# Mutating a minibinder against an Okeania integrase

A histidine on one of the target's helices lies where aromatic and charged side chains of the binder meet. The target is a tyrosine-type recombinase/integrase from an unclassified Okeania, possibly a single domain, and the binder has 67 residues and engages it with two helices.

Target sequence: MGNSTTKVERDYLYRNELESLFKAAKASNRGTRNYALLLVMYRHGLRRSEAVAMQWQDINFPGEEIYIKRAKGSVSGSAPLWKDELVALRNYQRESGDRSFGTVWQGWKNKPLTAKAIYKIIKELGKTIGLDIHPHQLRHSCGYHLINNGNELRLVQQLLGHKEINNTVRYTKLAAGALRALVN

Starting binder: DPELDRLGDDFLRDLEVYIKNLAGLRAEAKATGTQAAVDKADKYREKNSKRLFKQFKAWDAYHDSLN

The predicted pose of the binder on its target:
């Protein structure tokens, strides 16, 4: 009998689909890693290449911030970490030898995950919840839900790595406050 | 890349207008306390968020084609 998955024709996931995906990630064989990976990718709208490039030294646990290195043509920068991300990243860090340097996401024999490996992880997890999910849908889900909620422009811009168009000290201060409120 | 810049600038300009207008409609709904004002804000959000999401996807797709 063939696999019983439904293609998600939307370019984004509904909140209940995201919740099911995160639950499946937690329950998977490498659940601590997979949950942290998918959660960070969703909350920060990461491309697979950006997730692969994450390094432990970019994560400031005491400051509850992460420096996100974006693909060429996008703007890199710091973003606050959500409470659940902090817990998930710490749990994964502890499970993986308390590393403080080097690539965050590792697979078999502690080799860094590739973008292809992340693709397969997301496909396998989607299968367990009956959905054919494409990795770009996590980034698009981040974008969709931020836009749909009507969040501040600077918040959307900063979380998605877009070029700033209203560069003032006042806007930067407001965006930082709004981002911290969002991650509570 | 000038086309990437155009797509991004168009998206951000339209997003700024949307966020400003939606904030105004929500402030009116809070001030009046009527369901009609709440519905007006929700209808504006639903219509324009779909259009803006398409613009975001166009920017993102073009960005990916350059890499």

All structures and binding changes here are computed predictions, not laboratory measurements. That histidine is target H140; residues not marked as the target's belong to the binder. Each step tests one mutation against the parent sequence, the best design so far.

## S49A

S49, on the second helix, touches and hydrogen-bonds to target N148. Would S49A be worth keeping?

Result: Yes, predicted binding improves, and S49A joins the parent sequence. Alanine still rests against target N148, suggesting that the hydrogen bond is dispensable and alanine's preference for helices helps.

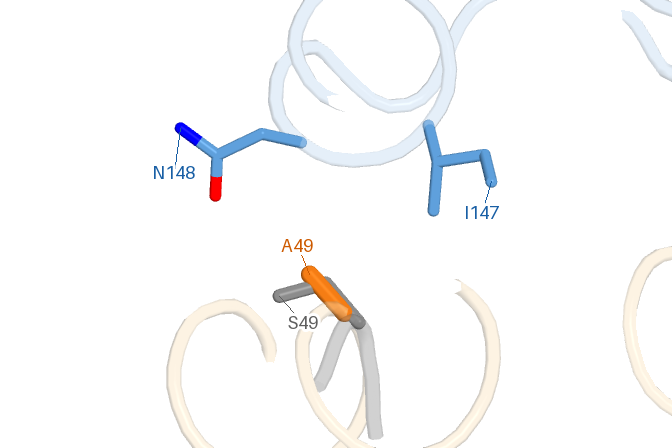
S49A beside target I147 and N148, with the old side chain gray, the new one orange and target residues blue. In every panel, a dashed line is a polar contact in that particular model; a bond that most other predictions lack is treated as absent in the text.

## F53M

F53, also on the second helix, nestles among target D11, Y12, H140 and Y144. Do we lose affinity with F53M?

Result: Yes, predicted affinity falls sharply. The binder can no longer be placed reliably, perhaps because flexible methionine cannot replace a flat ring among aromatic neighbours.

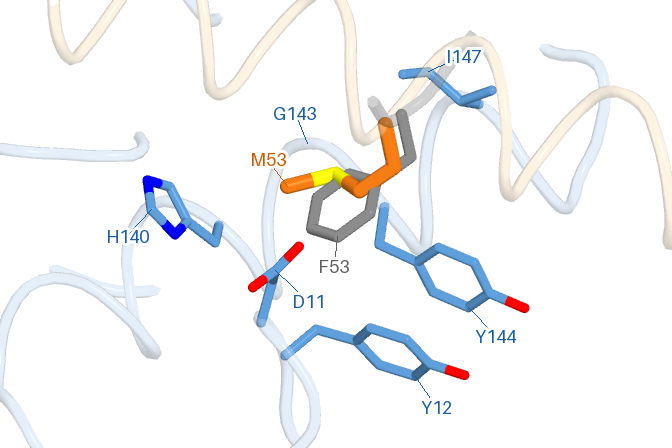
F53M with target D11, Y12, H140 and Y144.

## F53W

Is F53W, which offers those same neighbours a larger ring system, a poorer binder than the parent sequence?

Result: Yes, it is predicted to be far poorer. No dependable bound arrangement emerges; tryptophan may be too bulky.

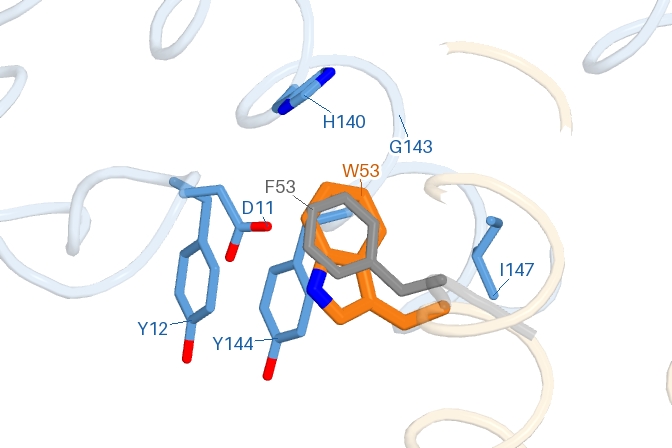
F53W with target D11, Y12, H140 and Y144.

## L22V

L22, on the first helix, only grazes target G150. Does L22V improve or worsen binding?

Result: It worsens predicted binding. Valine grazes the same glycine, so the contacts offer little explanation, though valine generally suits helices less well.

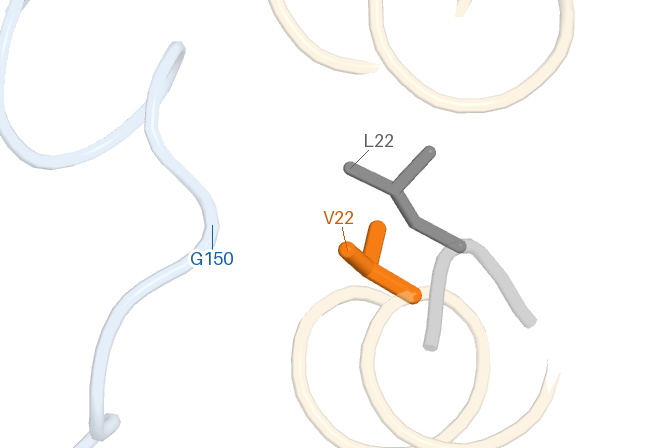
L22V beside target G150.

## L12P

L12, on the first helix, leans against target Q157, H162 and E164. Is L12P likely to improve, impair or maintain binding?

Result: It is expected to impair binding severely. Proline meets target L153 and I165 instead, and D60 loses its hydrogen bond to target H140. Lacking a backbone amide hydrogen, proline probably distorts the helix.

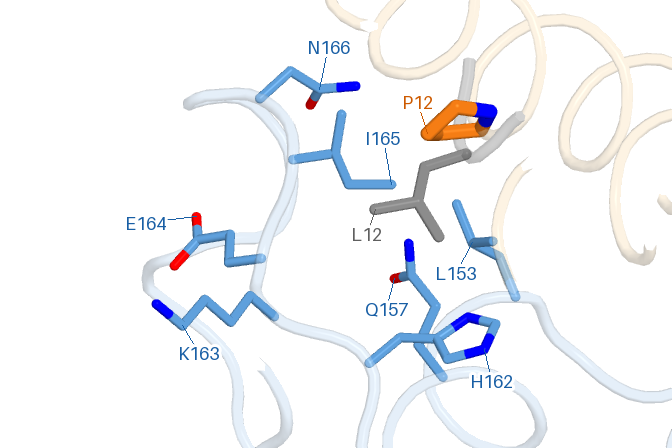
L12P with target L153, Q157, H162, E164 and I165.

## L22W

How would L22W, enlarging the leucine that skims target G150, affect complex formation?

Result: Complex formation is predicted to be strongly disfavoured. Tryptophan covers target N148, N149 and G150, but R26 loses its hydrogen bond to the target N149 backbone, and R45 and A49 stop resting against target N148. The ring may crowd out its neighbours.

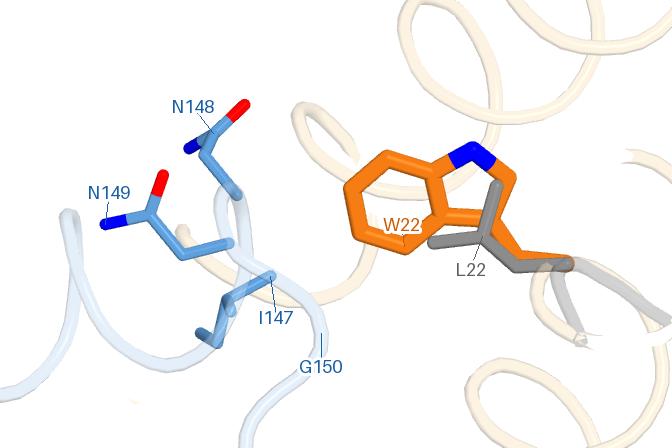
L22W beside target N148, N149 and G150.

## R45L

R45, on the second helix, lies against target N148 and hydrogen-bonds to it. Would R45L be worth adopting?

Result: No, predicted binding declines steeply. Leucine hardly reaches the asparagine, and A49 loses its contact there too. Arginine's long, polar reach probably matters.

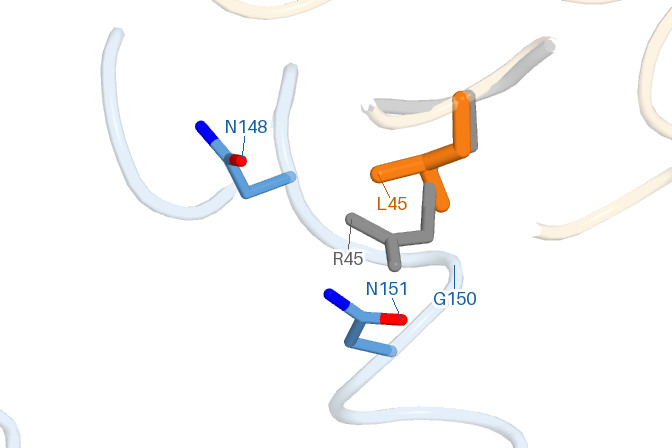
R45L near target N148, G150 and N151, with the old binder laid onto the new pose.

## L22G

Do we lose affinity if L22G removes the side chain that brushes target G150?

Result: Yes, predicted affinity drops greatly. Glycine makes no lasting target contact, and R26 again loses its hydrogen bond. Leucine may steady this stretch of helix, which glycine would loosen.

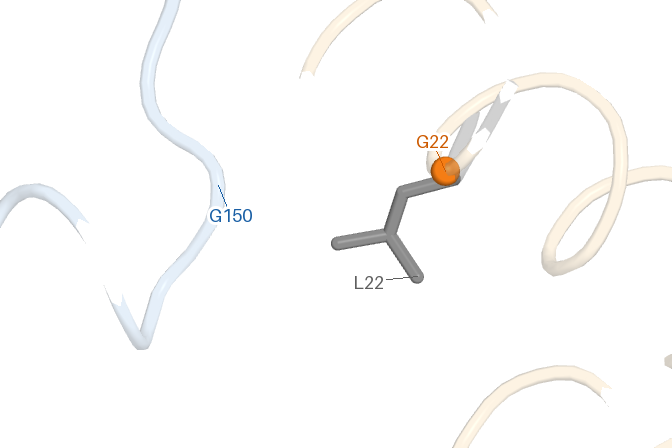
L22G beside target G150.

## F53V

F53V puts a short, branched side chain where phenylalanine meets target D11, Y12, H140 and Y144. Does it bind less well than the parent sequence?

Result: Yes, far less well in the prediction, with no trustworthy placement. Together with methionine and tryptophan, this suggests a pocket matched to phenylalanine's size and shape.

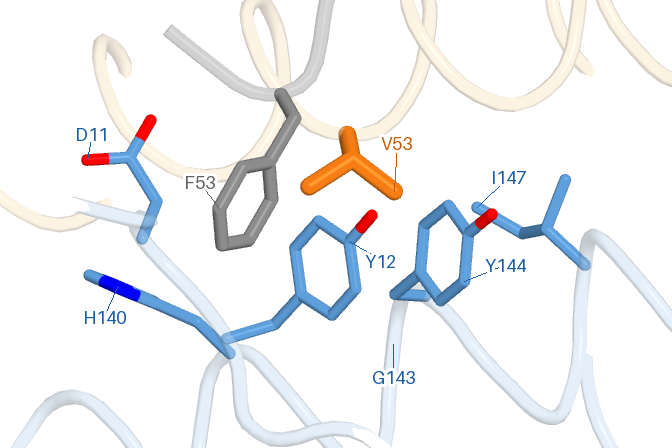
F53V with target D11, Y12, H140 and Y144.

## F11L

F11, on the first helix, contacts target I147 and H162. Does F11L improve or worsen binding?

Result: It greatly improves predicted binding and joins S49A in the parent sequence. Leucine settles against target L160, while L15 gains target I147 and L4 reaches target G73. The smaller side chain may let the helix seat better.

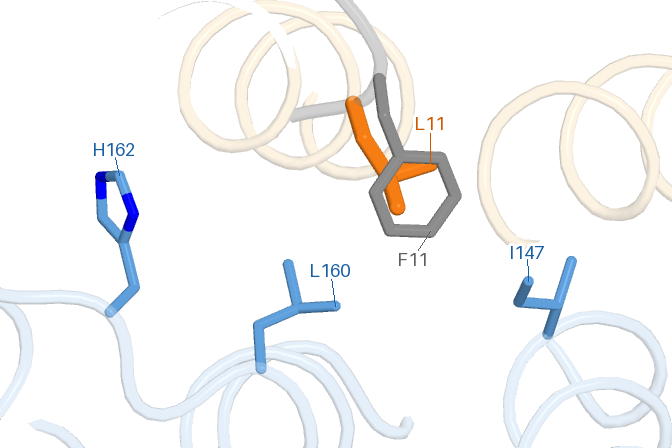
F11L with target I147, L160 and H162.

## D9L

D9, on the first helix, hydrogen-bonds to target H162. Should we expect D9L to improve, impair or maintain binding?

Result: Binding is expected to suffer. Leucine touches the histidine but cannot hydrogen-bond to it, apparently a poor trade.

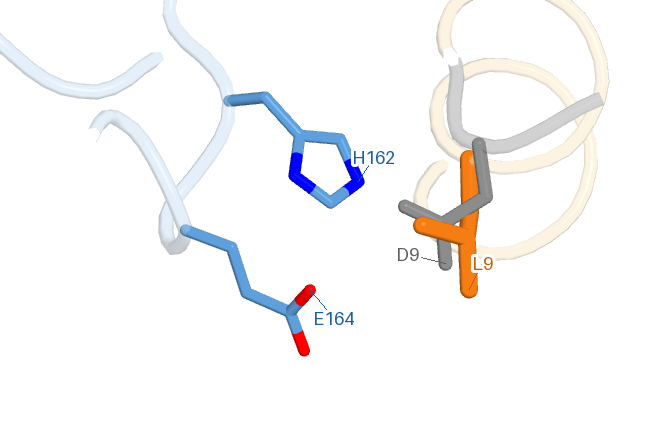
D9L beside target H162 and E164.

## L22N

In the current parent sequence, L22 sits against target G150. What would L22N do to complex formation?

Result: It is predicted to disfavour the complex. Asparagine only brushes target N149 and G150, R26 loses its hydrogen bond, and Y18 shifts its own from the backbone of target I147 to that of target N148. Leucine again seems to support its neighbours.

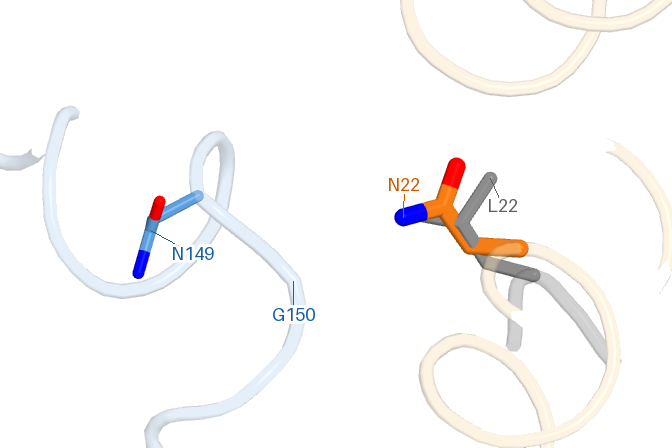
L22N beside target N149 and G150.

## I19M

I19, on the first helix, touches target G150, N151 and L153. Would I19M be worth keeping?

Result: Not especially; predicted binding barely changes, so I19 stays. Methionine trades target N151 for target E152 and keeps the other partners, suggesting some latitude in shape here.

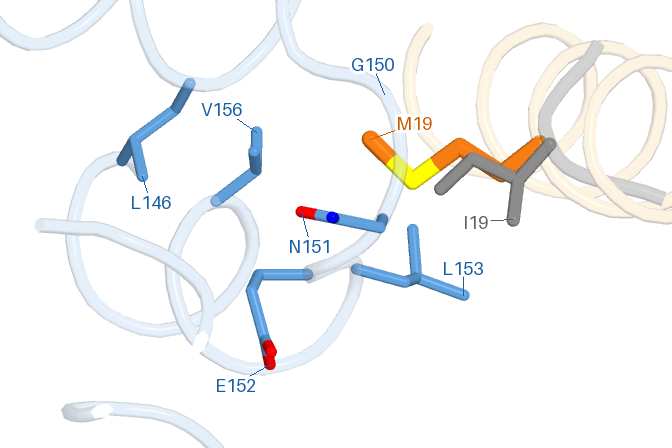
I19M with target G150, N151, E152 and L153.

## E16L

E16, on the first helix, rests on target L153. Does E16L cost us affinity?

Result: Yes, predicted affinity falls heavily. Leucine contacts target Y171 instead, and L12 loses target Q157, L160 and H162. The new hydrophobic side chain may draw the helix out of position.

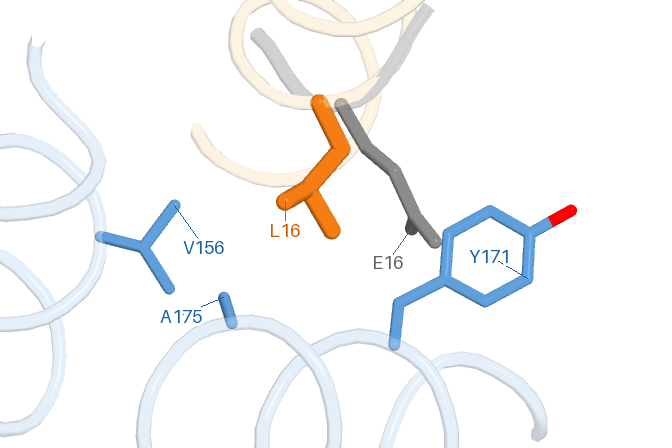
E16L near target V156, Y171 and A175, with the old binder laid onto the new pose.

## R45E

R45E reverses the charge of the residue hydrogen-bonded to target N148. Is this variant a poorer binder than the parent sequence?

Result: Yes, it is predicted to be poorer. Glutamate scarcely meets target N148, and L15 and Y18 lose target I147. As with leucine, the missing hydrogen bond is a plausible cause.

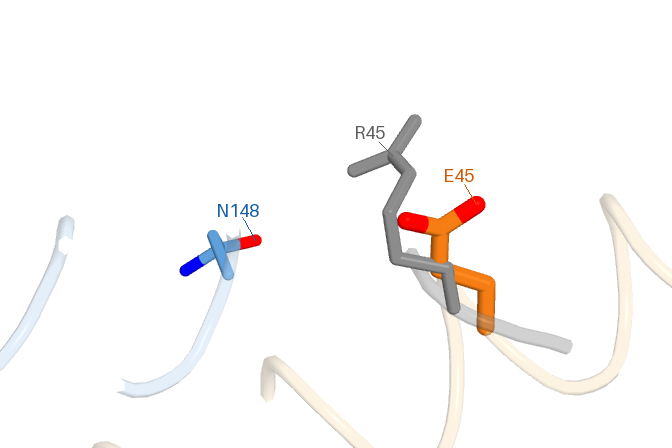
R45E beside target N148.

## G8A

G8, on the first helix, makes only glancing contact with target L160 and H162. Does G8A help or hurt binding?

Result: It improves predicted binding and enters the parent sequence. The added methyl group sits against target H162, and N67 gains contact with target K72. Alanine probably fills a small gap while firming the helix.

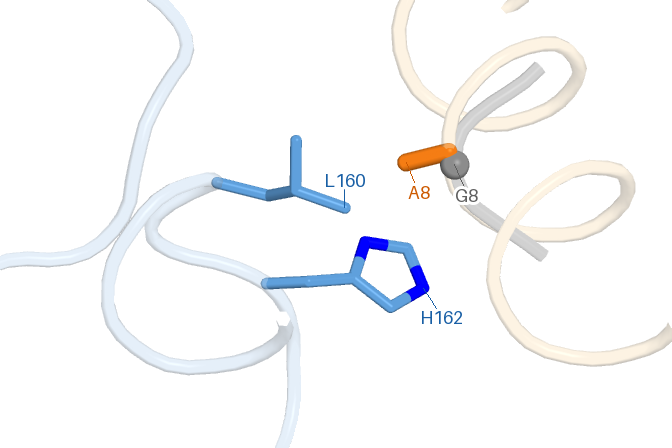
G8A beside target L160 and H162.

## Y18E

Y18, on the first helix, lies against target I147 and G150 and hydrogen-bonds to that isoleucine's backbone. How would Y18E affect complex formation?

Result: The complex is predicted to be strongly disfavoured. Glutamate finds no stable target partner, and L22, R26 and R45 lose contacts with the adjacent target loop. The tyrosine likely anchors this region.

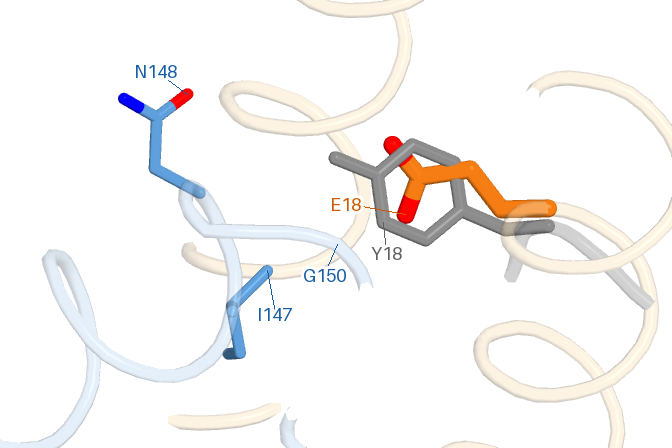
Y18E with target I147, N148 and G150.

## S49A+F11L+G8A

The best design carries S49A+F11L+G8A. It is predicted to bind far better than the starting binder, and its interface is modelled with confidence.

Final sequence: DPELDRLADDLLRDLEVYIKNLAGLRAEAKATGTQAAVDKADKYREKNAKRLFKQFKAWDAYHDSLN

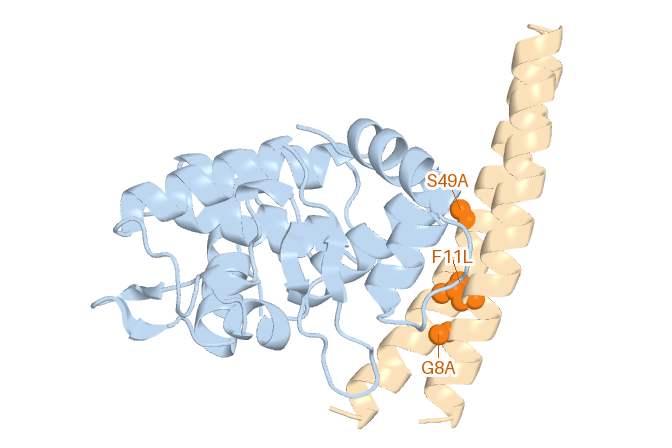
The final complex, with the target pale blue, the binder pale orange and the side chains of S49A+F11L+G8A as orange spheres.

## What does this target want from a binder?

On the first helix, the predictions favour leucines at 11, 12 and 15 against the hydrophobic patch of target I147, L153, V156 and L160. Target H162 suits alanine at 8 and a hydrogen-bonding aspartate at 9. Around the target loop from N148 to G150, they favour tyrosine at 18, leucine at 22, arginine at 45 and alanine at 49. Position 19 accepts isoleucine or methionine.

Beside target H140, phenylalanine at 53 is preferred to every replacement tried. F56 also contacts that histidine, while K57 forms a salt bridge with target D11, and D60 and D64 with target R47 and R139, although no step tests these positions.

The predictions disfavour proline at 12, leucine at 9 or 16, glutamate at 18, shorter or bulkier side chains at 22, and losing the hydrogen bond from 45. A new contact deserves caution when it displaces those of its neighbours.